Fitting a helical minibinder to a cyclophilin-like domain

A surface that mixes oily and charged groups asks two things of a binder: cover the nonpolar patches, and find partners for the polar groups that lose their water along the way. The site on this cyclophilin-like domain-containing protein from Intestinibaculum porci posed that problem, with tyrosines and an isoleucine on its strands, and acids, bases and exposed backbone nearby. The binder was a 74-residue helical miniprotein. All structures and outcomes here were computed by a structure prediction model, not measured, and real binding may differ.

Target sequence: MKAIIAGKEISISLYQTATAENLMRVLPTGLDFHAFAHEYRAMGRHALNVAHVPMTSKLAKNSLYYDDRLEALCLMKDDVDITPEKRTCLARLSAEDVASLDGLEQFYVYLDNDEE

Starting binder: SAAEARRVRQDFRTIRTILAAARRASRRGDRRRVARYLDAAERALESARSRGVRDRDLLREVREAIEEIRRMLQ

Structure prediction before any mutation:
Amino acid sequence: MKAIIAGKEISISLYQTATAENLMRVLPTGLDFHAFAHEYRAMGRHALNVAHVPMTSKLAKNSLYYDDRLEALCLMKDDVDITPEKRTCLARLSAEDVASLDGLEQFYVYLDNDEE
Amino acid sequence: SAAEARRVRQDFRTIRTILAAARRASRRGDRRRVARYLDAAERALESARSRGVRDRDLLREVREAIEEIRRMLQ
């Protein structure tokens, strides 16, 4: 998956889960992310299916999750335990790419399929 | 400020990238993808405006390009 995150072009390798495949089917899309204490969050315009995918309450820093309760994409700034809530992991980003977002309160993300 | 100017350049580069993809999809006749690209471009424009971008010439350029591509679909 190709992304432009706050104006920076990044290639994101999605896990091969049903939720990640669901995301690929709604591309191209654009989302506005806002900074929270432990994550950057974008309320999705697309309800993704989380049936029969791995779910976890222990979230890893620099990883992108989908939260089906919030209908949101969540990029983690920190390791967080959200028990009893759960999310499904979509990808891991590099520490450098996520650190480059430090200090931003809001940014636009464009997601697309790889260019043919 | 220098930081604001950099963010404005990044915003419009992102929008131009989306619109270039929309034009390629239009040339292929892919109406569904064109609609998605134009929606993404409009959201990028609104995101930039909500962060304080006020360059009237750049905003007008983007709106005209979006409208041009929409007319190509009709």

At the start, the binder's first helix laid Thr14, Thr17 and Ile18 across the target's Ile4, Tyr108 and Tyr110. The second helix supplied the polar links, from Arg33 beside the target's Asp112 to Ser50 and Arg51 beside its Gln106. Each trial made one change to the binder and was compared with the reference, the best design so far, which was initially the starting binder.

Trial 1. Arg63 to Glu was classed as strongly affinity-reducing in the prediction. This position lay on the third helix, and neither side chain kept a lasting hold on the target. Elsewhere, the binder's Arg36 lost touch with the target's Val26, while its Tyr37 and Ala40 met the target's Tyr110. Reversing a charge might have disturbed the binder's own helices, but the contacts did not explain so large a loss.

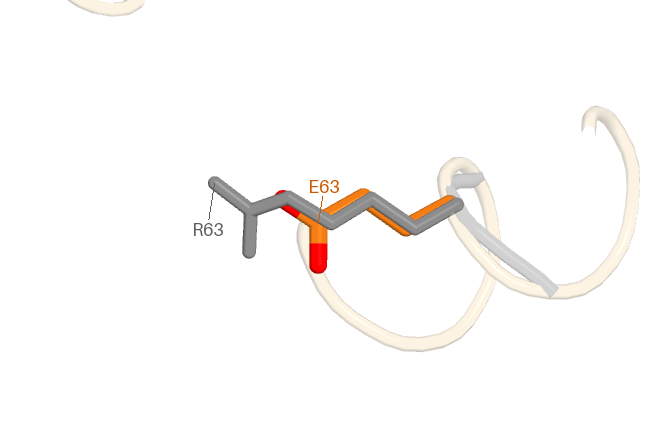
Arg63 to Glu, with the old binder laid onto the new pose and no target residue near enough to draw; close-ups show the old side chain in gray, the new one in orange and any target residues in blue. Each close-up shows one of several predicted models, with close polar atoms joined by dashes; a bond that most other predictions lack is treated as absent in the text.

Trial 2. With Ile18 changed to Leu, the predicted interaction suffered badly. Ile18, on the first helix, had rested against the target's Tyr110, and the leucine variant could not be placed reliably on the target. The two residues are isomers that branch at different carbons, so shape may have mattered here as well as hydrophobicity.

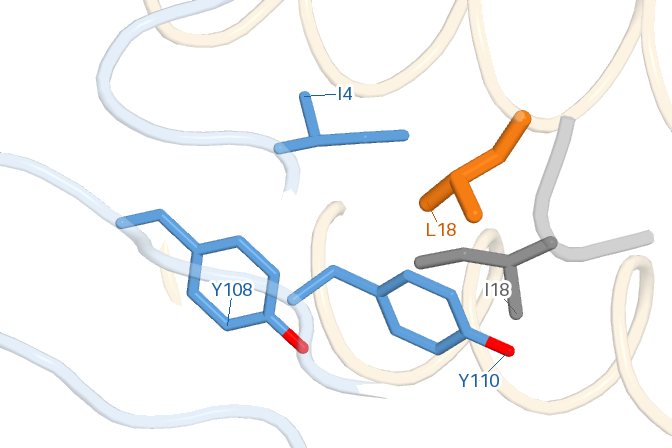
Ile18 to Leu, with the target's Ile4, Tyr108 and Tyr110.

Trial 3. Arg51 to Phe came out much weaker than the reference in modelled binding. The arginine, late in the second helix, had leaned on the target's Gln106. With phenylalanine, the model found no convincing arrangement of the complex. A rigid, uncharged ring was plausibly a poor substitute for a flexible, water-friendly chain beside that amide.

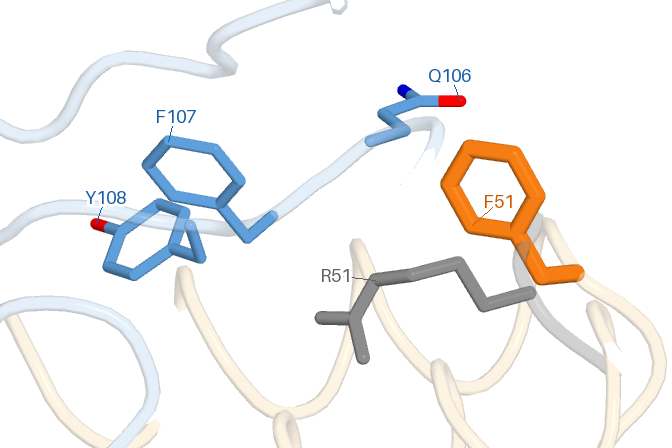
Arg51 to Phe, with the target's Gln106, Phe107 and Tyr108.

Trial 4. The Ala40 to Glu variant looked like a worse binder than the reference in the prediction. Ala40, midway along the second helix, had hydrogen-bonded through its backbone to the target's Tyr108. Glutamate reached the target's Pro28, Thr29 and Tyr110, bonded to the Gly30 backbone and formed a salt bridge with Arg45. However, the Tyr108 bond disappeared, as did those from the binder's Arg36 to the target's Arg25 and from its Ser50 to Gln106. The new contacts apparently did not repay those losses and the cost of partly burying an acid.

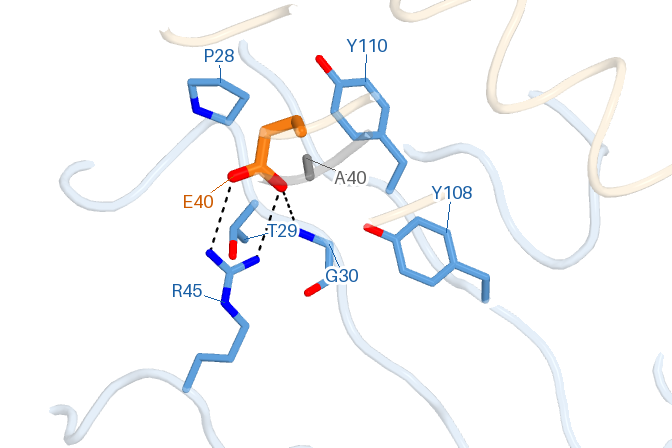
Ala40 to Glu, with the target's Pro28, Thr29, Gly30, Arg45, Tyr108 and Tyr110.

Trial 5. Arg43 to Trp fell in the strongly affinity-reducing class, as modelled. From the second helix, Arg43 had donated a hydrogen bond to the backbone of the target's Gly30 while lying against the like-charged Arg45. Tryptophan kept the Arg45 contact and removed the charge, but gave up the bond, and the binder's Ser50 also let go of the target's Gln106. Arginine's reach and hydrogen bonding may have been worth more than any relief from repulsion.

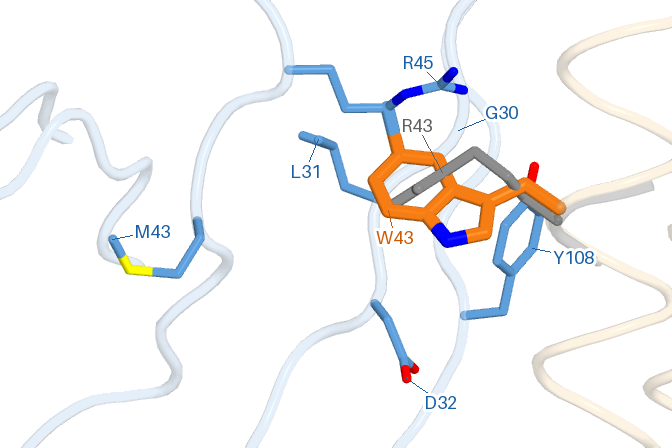
Arg43 to Trp, with the target's Gly30, Leu31, Asp32, Met43, Arg45 and Tyr108.

Trial 6. Changing Arg36 to Thr did severe harm to the computed interaction. This second-helix arginine had hydrogen-bonded to the backbone of the target's Arg25 and Leu27 and lain along Val26 and Pro28. Threonine retained only Pro28, and the binder settled in a different position. Backbone carbonyls where a helix gives way to a loop are good acceptors for arginine, and threonine was probably too short to reach them.

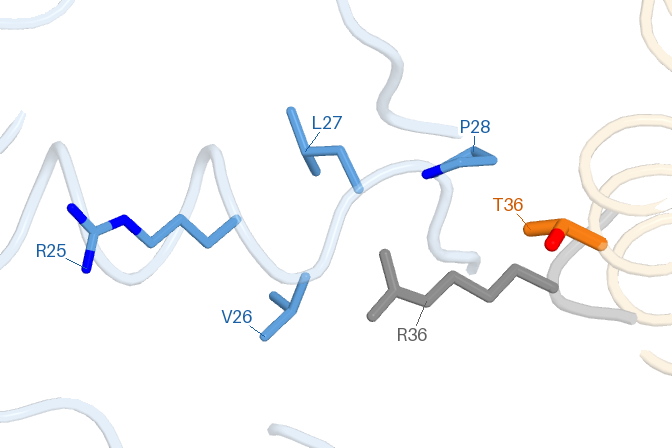
Arg36 to Thr, with the target's Arg25, Val26, Leu27 and Pro28.

Trial 7. Set against the reference, Ala44 to Arg was predicted to bind more weakly. Both side chains touched the target's Tyr108 from the second helix, but with arginine the binder moved. Its Thr14 and Thr17 bonded to the backbone of the target's Gly7, while Thr14 left Ile4 and Ile18 left Tyr110. A charged group with no new polar partner may have been hard to accommodate there.

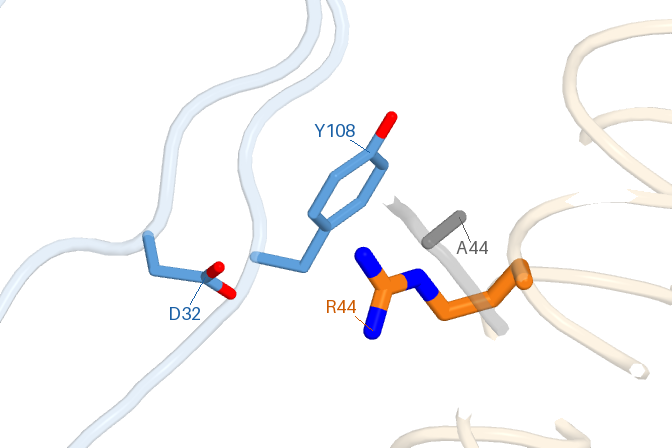
Ala44 to Arg, with the target's Asp32 and Tyr108.

Trial 8. In the model, the Arg51 to His variant looked a far poorer binder than the reference. Histidine preserved the contact with the target's Gln106 and added a hydrogen bond to it. Meanwhile the binder's Ser50 lost its bond to that same glutamine, and its Arg36 lost the target's Arg25 and Val26. The new bond thus seemed a trade at best, and a polar ring had served no better than a nonpolar one.

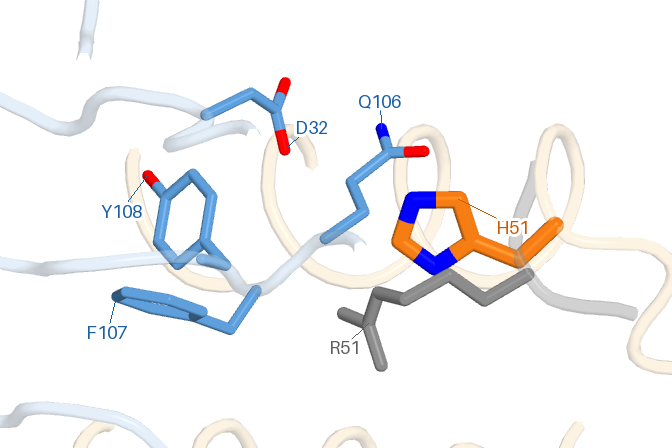
Arg51 to His, with the target's Asp32, Gln106, Phe107 and Tyr108.

Trial 9. Arg43 to Glu was predicted to be strongly affinity-reducing. Glutamate turned the like-charge pairing with the target's Arg45 into a salt bridge and hydrogen-bonded to Tyr108. But the Gly30 bond vanished and the binder slid, pulling its Thr14 off the target's Ile4 and Tyr108, and its Ile18 off Tyr110. An attractive local pair appeared to come at the expense of the first helix's nonpolar contacts.

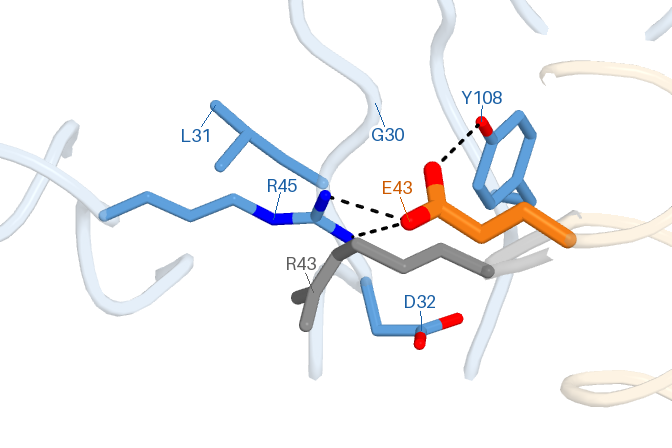
Arg43 to Glu, with the target's Gly30, Leu31, Asp32, Arg45 and Tyr108.

Trial 10. The modelled interaction suffered greatly when Asp39 became Glu. Aspartate, on the second helix, had formed a salt bridge with the target's Arg45, whereas glutamate found no consistent partner. The binder was displaced, with its Thr14 and Ile18 leaving the target's Tyr108 and Tyr110. Since the charge was the same, the extra methylene presumably spoiled the geometry of the pair.

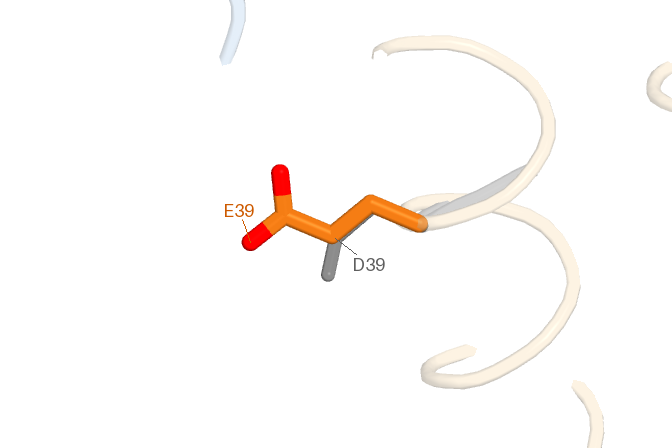
Asp39 to Glu, with the old binder laid onto the new pose and no target residue near enough to draw.

Trial 11. Ala44 to Lys, compared with the reference, gave far weaker predicted binding. Where alanine had sat against the target's Tyr108, lysine left the binder's placement too uncertain to read contacts from. Together with the arginine result, this suggested that a long, positively charged chain did not suit the position.

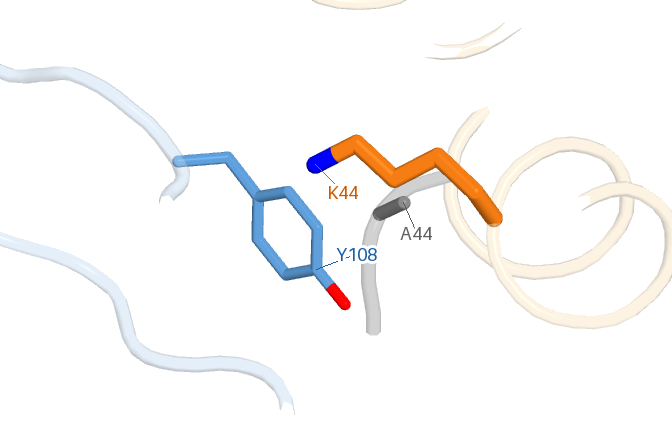
Ala44 to Lys, with the target's Tyr108.

Trial 12. The Ala48 to Leu variant looked like a better binder than the reference, according to the model. Neither residue at this second-helix position maintained contact with the target. Elsewhere, the binder's Ile18 gained the target's Tyr108 and its Arg7 met Leu104, while its Tyr37 stopped resting against Asp112. Leucine may have improved the fit between the binder's own helices, though the contacts could not establish that. The change was kept, and this design became the reference.

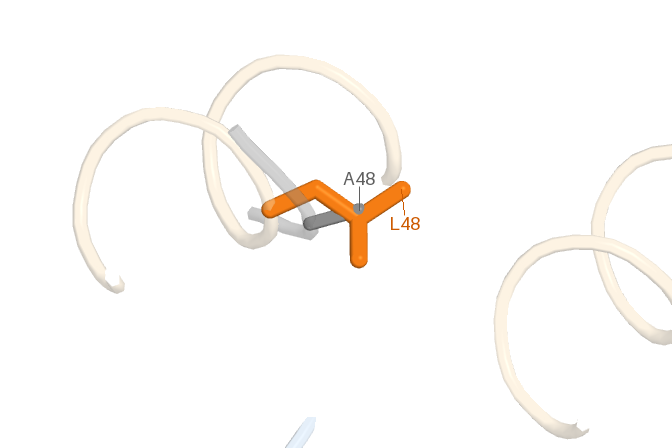
Ala48 to Leu, with no target residue near enough to draw.

Trial 13. Ala44 to Ile, made alongside Leu48, was classed by the prediction as strongly affinity-reducing. Isoleucine still touched the target's Tyr108, but the binder repositioned. Its Thr14 lost the target's Ile4 and Tyr108, and its Arg7 moved from Leu104 to Gln106. Hydrophobicity alone was not enough, perhaps because a branch so near the backbone crowded the helix against the tyrosine.

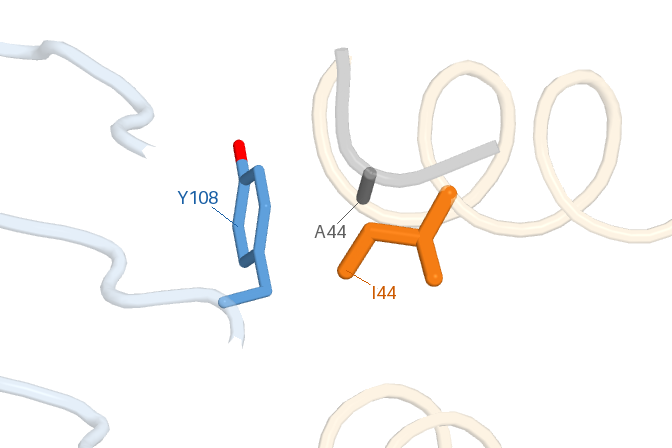
Ala44 to Ile, with the target's Tyr108.

Trial 14. Changing Ser50 to Asn left the expected interaction much worse off. The serine, on the second helix, had hydrogen-bonded to the target's Gln106, and the asparagine variant yielded no dependable model of the complex. An amide can also form such bonds, but its greater size and different geometry may not have fitted where the hydroxyl did.

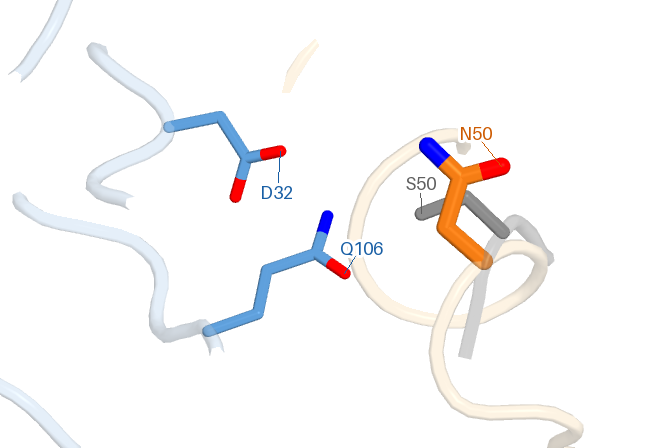
Ser50 to Asn, with the target's Asp32 and Gln106.

Trial 15. Next to the reference, Arg51 to Leu was far weaker in computed binding. Arginine had lain against the target's Gln106, while the leucine variant had no trustworthy placement. Phenylalanine, histidine and leucine had now all fared poorly here, pointing to arginine's length or charge, although its modest contact did not account for the size of the effect.

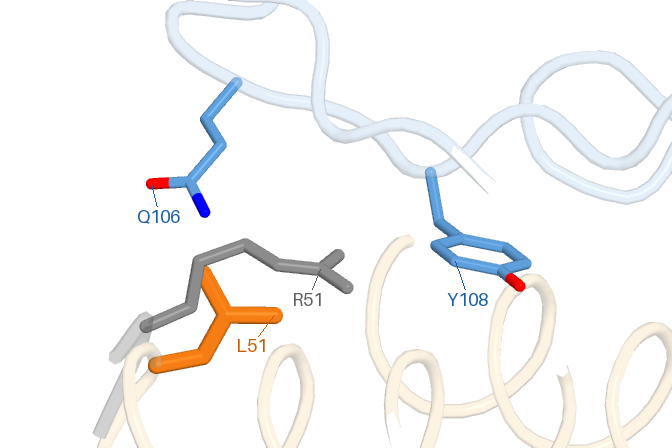
Arg51 to Leu, with the target's Gln106 and Tyr108.

Trial 16. The prediction made the Ala44 to Phe variant look a better binder than the reference. Phenylalanine kept the contact with the target's Tyr108. The binder's Tyr37 came to rest against the target's Tyr110 and Asp112, and its Gln10 met Gly7, though Thr14 lost Ile4 and Arg7 lost Leu104. A flat, uncharged ring plausibly lay against the tyrosine in a way that arginine, lysine and isoleucine had not. Phe44 joined Leu48 in the new reference.

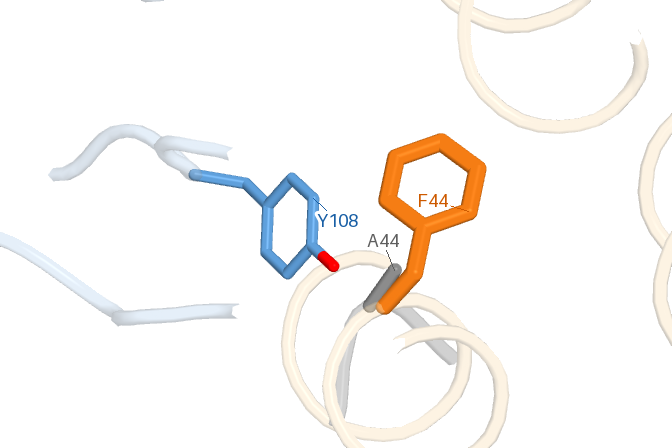
Ala44 to Phe, with the target's Tyr108.

Trial 17. Thr17 to Val was classed as affinity-enhancing in the model. On the first helix, threonine had touched the target's Ile4, and valine reached both Ile4 and Tyr110. Swapping a hydroxyl for a methyl preserved the shape and likely suited this nonpolar patch. The binder also engaged the target's Glu116, through a backbone hydrogen bond from Arg24, a salt bridge from Arg28 and contact from Arg33. This change was carried forward too.

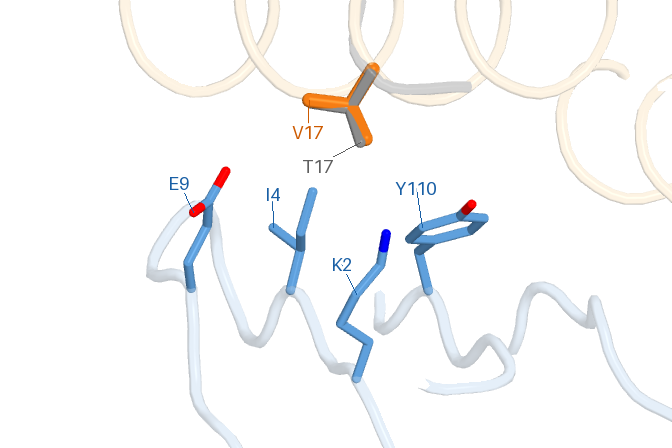
Thr17 to Val, with the target's Lys2, Ile4, Glu9 and Tyr110.

The best design overall combined Ala48 to Leu, Ala44 to Phe and Thr17 to Val. It was predicted to bind far better than the starting binder, with a confidently modelled interface.

Final binder: SAAEARRVRQDFRTIRVILAAARRASRRGDRRRVARYLDAAERFLESLRSRGVRDRDLLREVREAIEEIRRMLQ

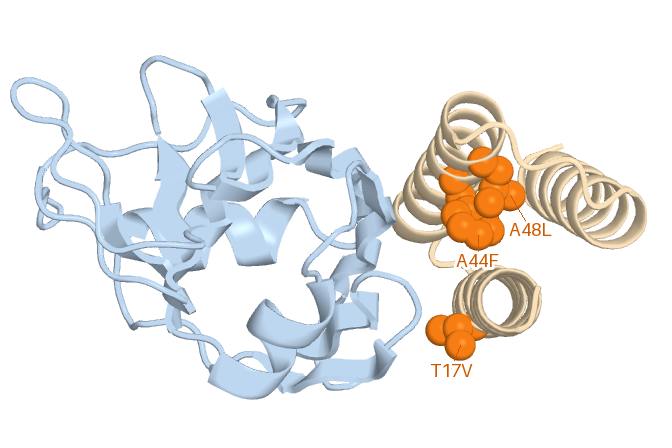
The whole final complex, with the target in pale blue, the binder in pale orange and the side chains that differ from the start as orange spheres.

On this target, the predictions favored a well-fitted nonpolar cover for Ile4, Tyr108 and Tyr110. On the binder, that meant branched Val17 and Ile18 and an aromatic ring at position 44, with Thr14 and Tyr37 alongside. They also favored a small Ala40, and leucine at position 48 for what seemed an indirect benefit.

Around that patch, they favored polar side chains of particular lengths: Arg36 for the backbone of the target's Arg25 and Leu27, the short acid Asp39 for Arg45, and Ser50 and Arg51 for Gln106. Arg43 was preferred to both replacements despite its like-charged neighbor, although its Gly30 bond was absent from the final model. The binder's Ser47 bonded to the target's Asp32, and its Arg28 and Arg33 met the acids Glu116 and, for Arg33, Asp112, but those binder positions were never varied.

The predictions argued against acids at binder positions 40, 43 and 63, against positive charge or isoleucine at 44, and against seemingly mild swaps at 18, 39 and 50. Above all, they disfavored gaining a salt bridge or hydrogen bond at the price of the contacts already holding the two helices on the target.